# Minibinder design against a bacterial carboxymuconolactone decarboxylase-like domain-containing protein

Target sequence: MRIKLKADRDYAWFIRPFFWLQQRNYGQVLIPGKCWGRSPRLFAAVATLYGVINRKRSPIDPLLRSLVTVRVSQLNWCRFCVDINAMTLVKRAGSTAKVEALAQWRTSTLFDERECAVLDFTEAMTGLDGVSEAQFEALRPWFDDDALVELAGLVAFQNMSAKFNAALDIPAQGFCQLPVQPGADKEDRQPPREDKPS

Starting minibinder: QERSERIAMMREYFRRLADSAKRIDSDDNEAEAAFEFQRLMEEMFDALGDDDNNDEVFKAFMASLSEDEKEEFEDAMEPFAPF

A model of the two together, with the target as the first chain:
């Protein structure tokens, strides 16, 4: 990890309830919040945006949001993001099947037409080629313009979050406990990103 | 004393933060609720800042909460938990 964390007591006090909540819910404080929290203004803004996007009454249902967040996490090589978002997807889906098939979703029978349209859009937004007219039109049978704005916001936010975490080399914290993954209870079997000559 | 007053202030902000978070999760006044949630965090920062005594007061405040109060906050803040 590329930056130093403060002791919890050294963060602005309004941040401490979030750390308490995480300790209670996850058994540990989440490292990304401790990175954002070095800038209290950034923490406040990003926390608010996170809560709005992930509100229970979002027009994008929780399972679909988890498919998006895991896929974005994988494509950005964010070790922390894959760890926590895969755990959430397994919990919401009630099985490991979708998370295990997600990298190969185009050839899997586990994802319906709506989920495939969303995943195609998600990959296009995350990649360098942009979103085609056809990819966007494939969403319209299921989402009105308000929901499409929410979906685009979710994908964009998860990309921002994943890039932030990856740039700071934030590690996994041991949340995804798939019984068949080697090293899932310690460190992701995927190697850390190597320095690239690009 | 002053410690007791700061604990009371933290308790009030804790309650207001939870209330605004619950309103973000409702269909009513969602835009106002998001604005209020952001504003509350700014108020909390301005009210107590980064005073070294805040750690002792915060720990005393958390110790003063019942389990029911802790669960209420947890339920309200659930959408924010992974952040």
């Amino acid at each position: 990890m590329r930056i130093k964390l403060k002791a919890d007591r050294d963060y602005a006090w309004f941040i401490r309830p979030f750390f308490w909540l995480q300790q209670r819910n996850y058994g540990q404080v989440l490292i990304p919040g401790k990175c954002w929290g070095r800038s209290p203004r950034l923490f406040a803004a990003v926390a608010t945006l996170y809560g709005v996007i992930n509100r229970k009454r979002s027009p994008i249902d929780p399972l679909l949001r988890s498919l998006v967040t895991v896929r974005v996490s994988q494509l950005n090589w964010c070790r922390f993001c894959v760890d926590i978002n895969a755990m959430t997807l397994v919990k919401r889906a009630g099985s490991t099947a979708k998370v295990e098939a997600l990298a190969q979703w185009r050839t899997s029978t586990l994802f319906d037409e709506r989920e495939c349209a969303v995943l195609d859009f998600t990959e296009a937004m995350t990649g360098l080629d942009g979103v085609s007219e056809a990819q966007f039109e494939a969403l319209r049978p299921w989402f009105d313009d308000d929901a499409l704005v929410e979906l685009a916001g979710l994908v964009a936010f998860q990309n921002m979050s994943a890039k932030f975490n990856a740039a700071l080399d934030i590690p996994a914290q041991g949340f995804c406990q798939l019984p068949v993954q080697p090293g899932a209870d310690k460190e992701d079997r995927q190697p850390p990103r190597e320095d690239k000559p690009s | 004393q002053e410690r007791s007053e700061r604990i009371a202030m933290m308790r009030e902000y804790f309650r207001r933060l939870a209330d605004s978070a619950k309103r973000i999760d409702s269909d009513d006044n969602e835009a106002e609720a998001a604005f209020e949630f952001q504003r509350l965090m700014e108020e909390m920062f301005d009210a107590l800042g980064d005073d070294d005594n805040n750690d002792e007061v915060f720990k005393a405040f958390m110790a003063s909460l019942s389990e029911d109060e802790k669960e209420e906050f947890e339920d309200a803040m659930e959408p924010f938990a992974p952040f």

All structures and shifts in binding described here were computed, and none was checked by measurement.

## The hydrophobic face and its rim

The first step made the binder changes Leu17Phe and Pro79Thr. Leu17 had grazed target Phe18, and Pro79 had rested against target Arg55. Relative to the starting design, the first baseline, the predicted outcome was a large loss. Phe17 met target Phe18 more fully, while Thr79 only skimmed target Tyr50 and Gly51. The larger ring may have crowded the interface, or removing proline may have reshaped the binder's tail.

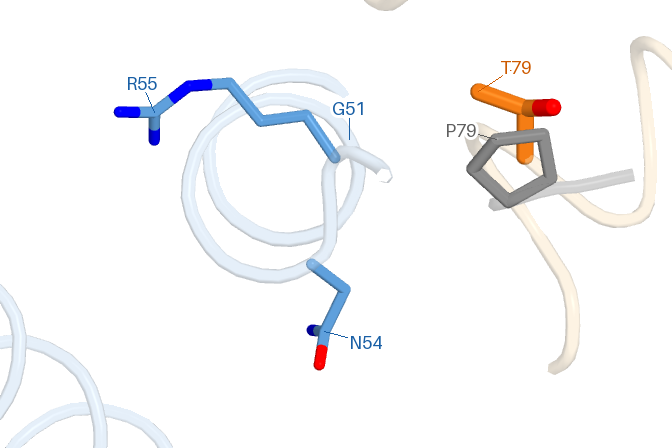
Pro79Thr near target Gly51, Asn54 and Arg55, with the old side chain gray, the new one orange and target residues blue. Each close-up shows one of several predicted models, with close polar atoms joined by dashes; a bond that most other predictions lack is treated as absent in the text.

Met10Ile and Met62Gln replaced methionines lying against target Trp13 and Trp20, respectively. This variant was predicted to bind far worse. Both new residues kept the same partners, so the contacts do not explain the drop. Flexible, nonpolar methionine may fit an indole ring better than branched isoleucine or polar glutamine does.

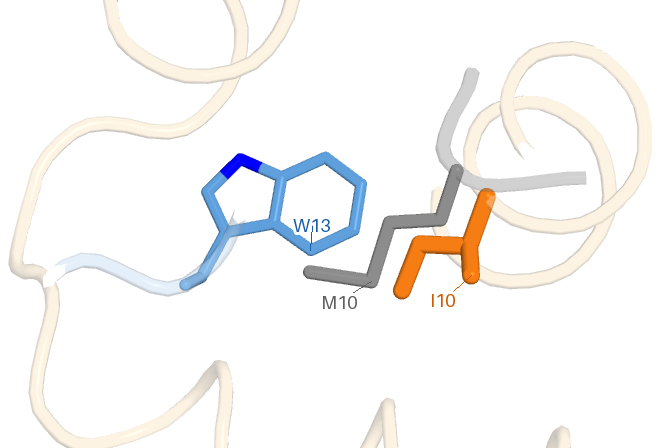
Met10Ile beside target Trp13.

Phe14Ile and Glu71Asn altered binder residues in marginal contact with target Pro17 and Arg24, respectively. The modelled form performed on a par with the baseline. Ile14 settled against the proline and Asn71 hydrogen-bonded to the arginine, apparently to little net effect.

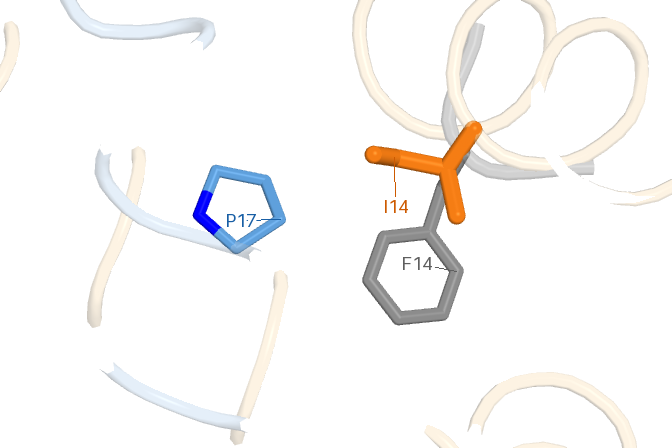
Phe14Ile beside target Pro17.

Ala81Ser came with Phe83Leu. Ala81 had touched target Leu21 and made a backbone hydrogen bond to Gln22, while Phe83 had sat among target Trp36, Phe43, Val46, Ala47 and Tyr50. The computed result was a wash. Ser81 added a hydrogen bond to target Asn25. Leu83 lost the tryptophan but kept the other neighbours and reached target Phe18 and Gly33, suggesting that this pocket accepts an aliphatic side chain too.

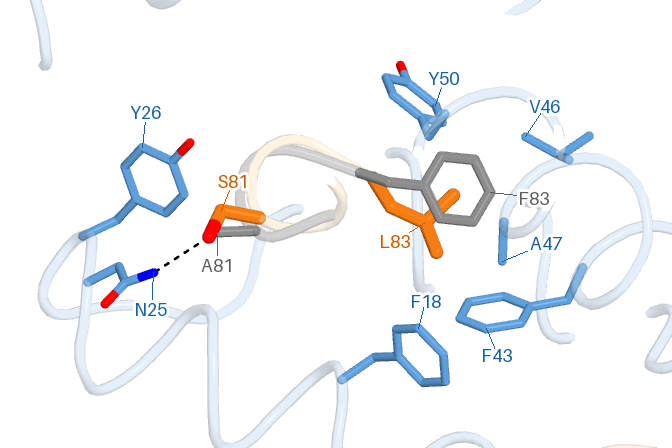
Phe83Leu and Ala81Ser with target Phe18, Asn25, Tyr26, Phe43, Val46, Ala47 and Tyr50.

Next came Glu78Ala and Phe80Thr. Glu78 had brushed target Lys56, and Phe80 had covered target Phe18, Ala47 and Gly51. The interface was predicted to bind worse. Ala78 made no lasting contact, and Thr80 only grazed the ring's former site. Small, polar threonine probably left this hydrophobic surface underfilled, although the changes were not tested separately.

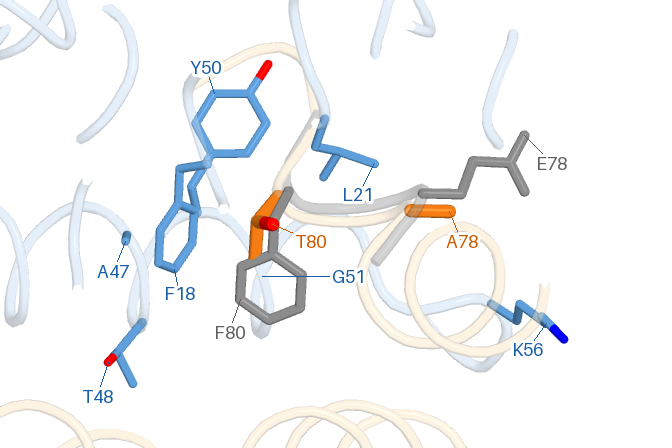
Phe80Thr and Glu78Ala with target Phe18, Leu21, Ala47, Thr48, Tyr50, Gly51 and Lys56.

Leu48Phe and Pro82Arg replaced a leucine against target Trp13 and a proline against target Tyr26 and Tyr50. In the prediction, this form matched the baseline. Phe48 stayed on the tryptophan. Arg82 kept Tyr50, lost Tyr26 and approached the like charge of target Arg92. Either both positions were tolerant or their effects cancelled.

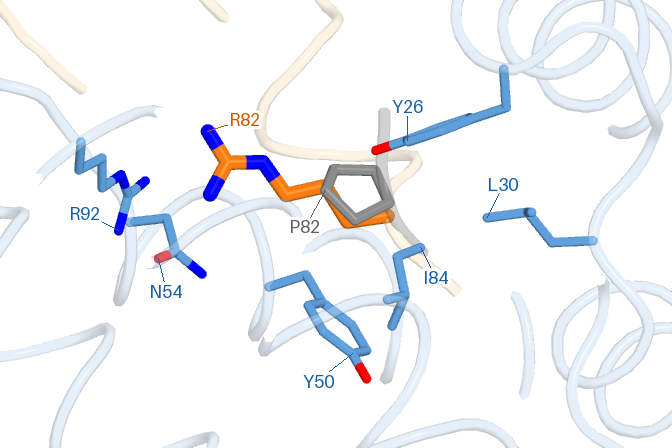
Pro82Arg with target Tyr26, Leu30, Tyr50, Asn54, Ile84 and Arg92.

## The target's arginines and the helix around Trp20

Ser26Leu was paired with Asp55Glu. Ser26 had lightly touched target Arg57, while Asp55 had contacted target Arg9 and formed a salt bridge with Arg16. The predicted outcome was a large loss. Glu55 kept both interactions and the Leu26 backbone hydrogen-bonded to target Arg57, so these contacts offer no explanation. Preserving a charge and its salt bridge did not guarantee a harmless step.

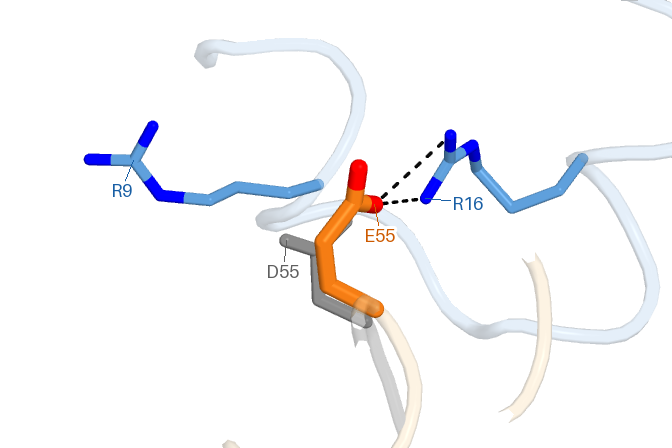
Asp55Glu with target Arg9 and Arg16.

Glu74Arg and Met77Ser followed. Glu74 had lain along target Leu21 and Asn25 and formed a salt bridge with Arg24, and Met77 had touched target Phe18. Modelled binding was worse than the baseline's. Arg74 hydrogen-bonded to target Asn25 but put a positive charge beside Arg24, while Ser77 no longer reached Phe18. Repulsion, lost hydrophobic cover or both could have been responsible.

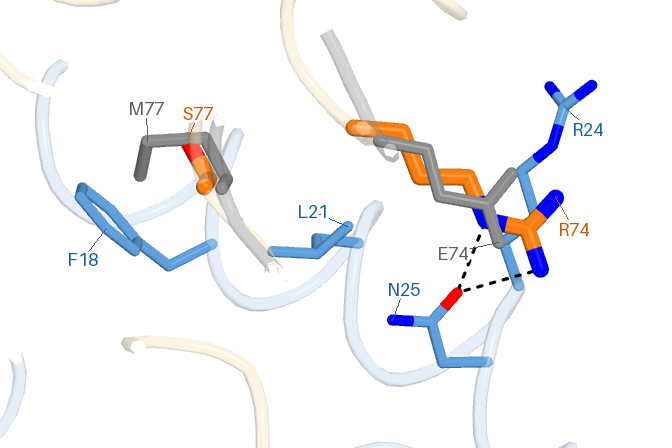
Glu74Arg and Met77Ser with target Phe18, Leu21, Arg24 and Asn25.

Asp25Gly and Glu74Asp shortened two acidic binder residues. Asp25 had touched target Arg55 and hydrogen-bonded to the backbone of Lys56 and Arg57, and Glu74 had paired with target Arg24. The form was predicted to perform about as well as the baseline. Asp74 preserved the salt bridge, while Gly25 retained only faint contact, suggesting that the aspartate's hydrogen bonds were dispensable.

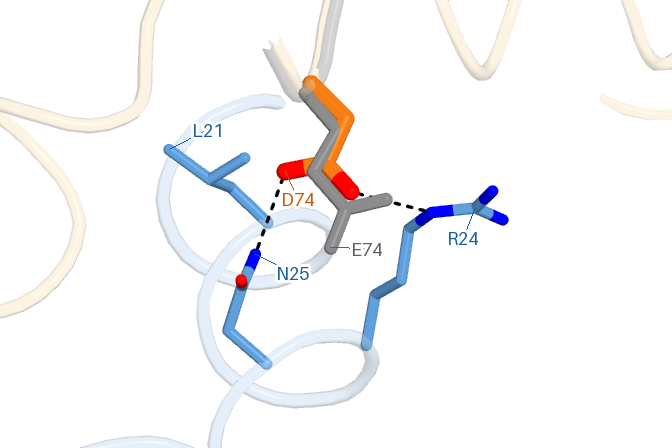
Glu74Asp with target Leu21, Arg24 and Asn25.

Phe58Tyr and Lys70Leu changed a ring lying against target Arg16 and Pro17 and a lysine lying against target Trp20. The computed outcome was a gain, and this variant became the baseline. Tyr58 additionally reached target Trp13, and Leu70 stayed on Trp20. Leucine plausibly covered the indole without bringing a positive charge near target Arg24, but neither change can be credited alone.

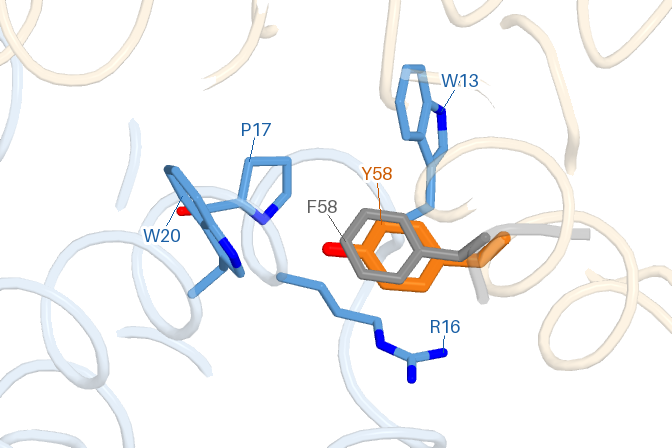
Phe58Tyr with target Trp13, Arg16, Pro17 and Trp20.

## The binder's second helix and the surrounding contacts

Glu42Asp and Phe45Leu were made on the new baseline. Glu42 had lacked a consistent partner, and Phe45 had contacted target Ala12, Phe14 and Pro40. Predicted binding was essentially no different. Asp42 only brushed target Arg41 and Ala44, while Leu45 traded Ala12 for Arg41 and kept the rest. A smaller hydrophobic side chain seemed sufficient here.

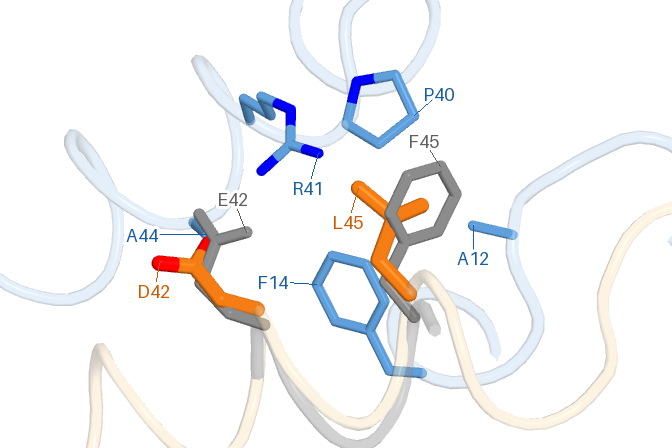
Phe45Leu and Glu42Asp with target Ala12, Phe14, Pro40, Arg41 and Ala44.

Glu42Ile and Glu74Ala removed the unpartnered glutamate and the one touching target Leu21 and paired with Arg24. The modelled form performed level with the baseline. Ile42 reached target Ala44, and Ala74 touched target Trp20 and Arg24 without a salt bridge. That bridge therefore looked optional, pointing to repulsion or Met77Ser as the likelier cause of the earlier loss with Glu74Arg.

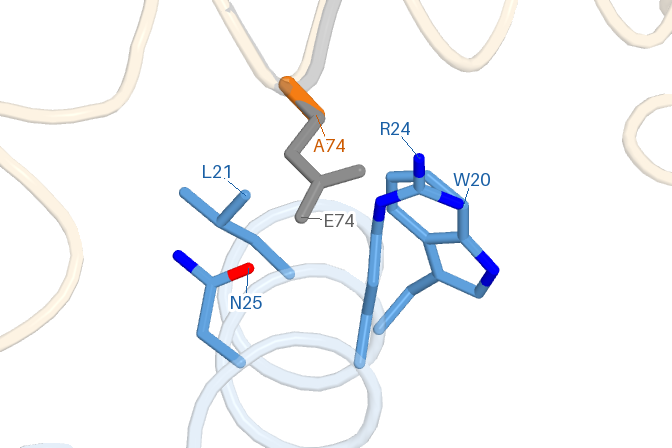
Glu74Ala with target Trp20, Leu21, Arg24 and Asn25.

Met10Arg and Ala34Phe replaced the methionine on target Trp13 and an alanine just within reach of target Thr48 and Val52. The prediction was a large loss. Arg10 still met the tryptophan and Phe34 pressed against both its neighbours, but binder Gln38 lost its hold on target Ala44 and Ala45, and binder Met44 lost its backbone hydrogen bond to Trp13. The added bulk may have shifted the helix. Both variants lacking Met10 fared much worse, which also cast suspicion on replacing it, though each carried another change.

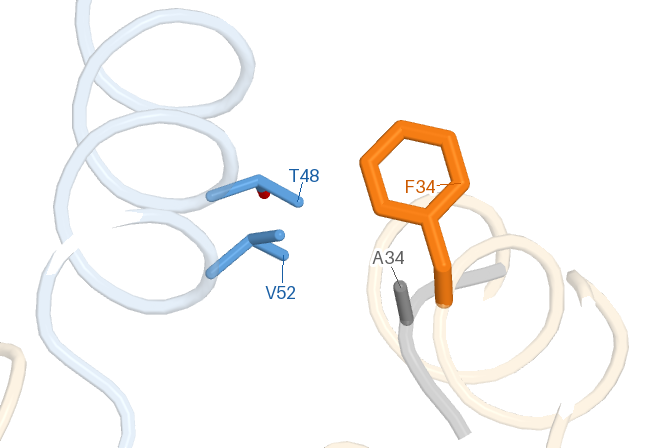
Ala34Phe with target Thr48 and Val52.

Asp25Asn and Glu30Leu neutralized two binder acids. Asp25 had contacted target Arg55 and hydrogen-bonded to Lys56 and Arg57, and Glu30 had formed a salt bridge with Arg55 in this baseline. The interface was predicted to bind better, and both changes were carried forward. Asn25 kept hydrogen bonds to the target backbone, while Leu30 lay against target Val52 and Arg55. Nonpolar contact may have been worth more than an exposed ion pair, though the contribution of Asn25 was not separated out.

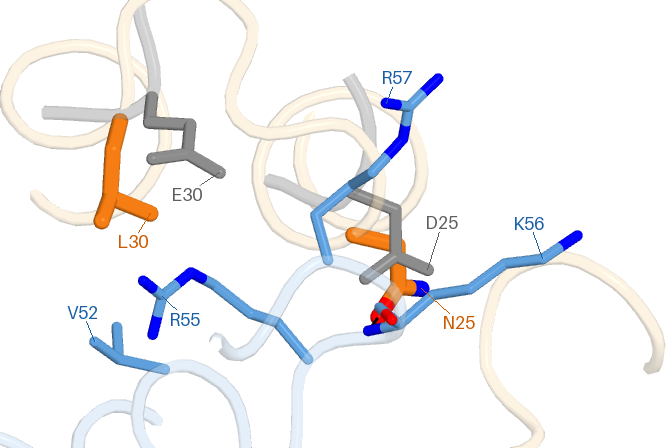
Asp25Asn and Glu30Leu with target Val52, Arg55, Lys56 and Arg57.

Glu71Asp accompanied Ala81Lys. Glu71 had grazed target Arg24, and Ala81 had touched target Leu21 and Asn25 while its backbone bonded to Gln22. Against the updated baseline, the form was predicted to perform about equally. Asp71 made a salt bridge with target Arg24, and Lys81 reached target Tyr26 and hydrogen-bonded to Asn25. As before at these positions, extra polar contacts brought no clear benefit, perhaps because water competes for them.

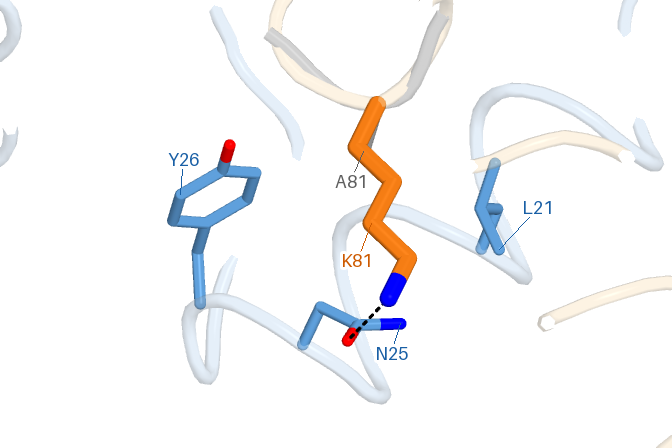
Ala81Lys with target Leu21, Asn25 and Tyr26.

Gln38His and Met44Trp replaced a glutamine against target Ala44, Ala45 and Thr48 and a methionine against target Trp13. The computed outcome was a wash. His38 kept all but Ala45, and Trp44 remained on the target tryptophan. Both sites seemed to have room for a ring without rewarding it.

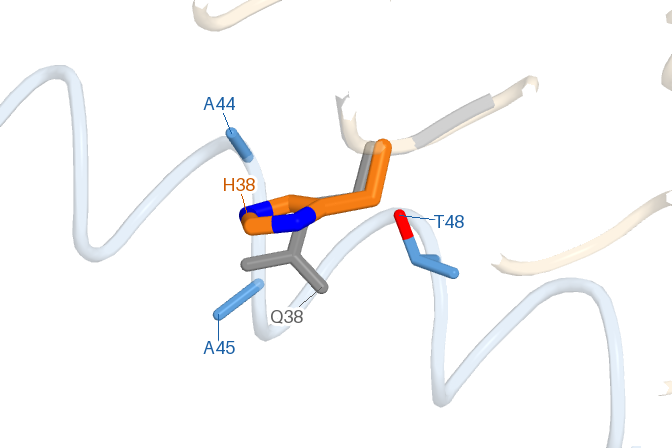
Gln38His with target Ala44, Ala45 and Thr48.

## The resulting interface

The best design carried Asp25Asn, Glu30Leu, Phe58Tyr and Lys70Leu. It was predicted to bind far better than the starting design, with a confidently modelled interface.

Final minibinder: QERSERIAMMREYFRRLADSAKRINSDDNLAEAAFEFQRLMEEMFDALGDDDNNDEVYKAFMASLSEDELEEFEDAMEPFAPF

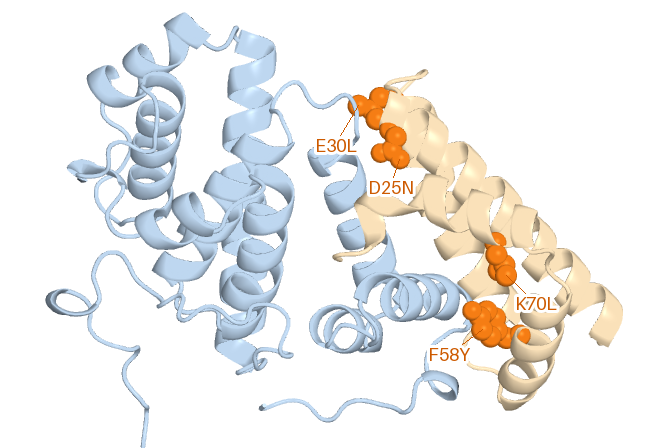
The whole final complex, with the target pale blue, the binder pale orange and side chains that differ from the start as orange spheres.

The predictions favored broad hydrophobic cover of the target's exposed aromatic residues. Binder Met10, Tyr13, Met44 and Leu48 surrounded target Trp13, while Met62, Leu70 and Phe73 covered target Trp20, with Tyr58 nearby on Arg16 and Pro17. Binder Phe37, Met41 and Met77 met target Phe18. Binder positions 45 and 83, against target Phe14 and Phe43 respectively, accepted phenylalanine or leucine.

At the basic rim, the predictions favored leucine at binder position 30, against target Val52 and Arg55, together with asparagine at 25 bonding to the target backbone. Binder Asp55 paired with target Arg16 and was safest left alone, whereas position 74 tolerated an acid or alanine.

Because every change came in a pair, the warnings are tentative. The predictions argued against replacing binder Met10, Ser26, Met62 or Pro79, putting small polar residues at 77 or 80, adding bulky rings at 17 or 34, and placing a positive charge beside target Arg24.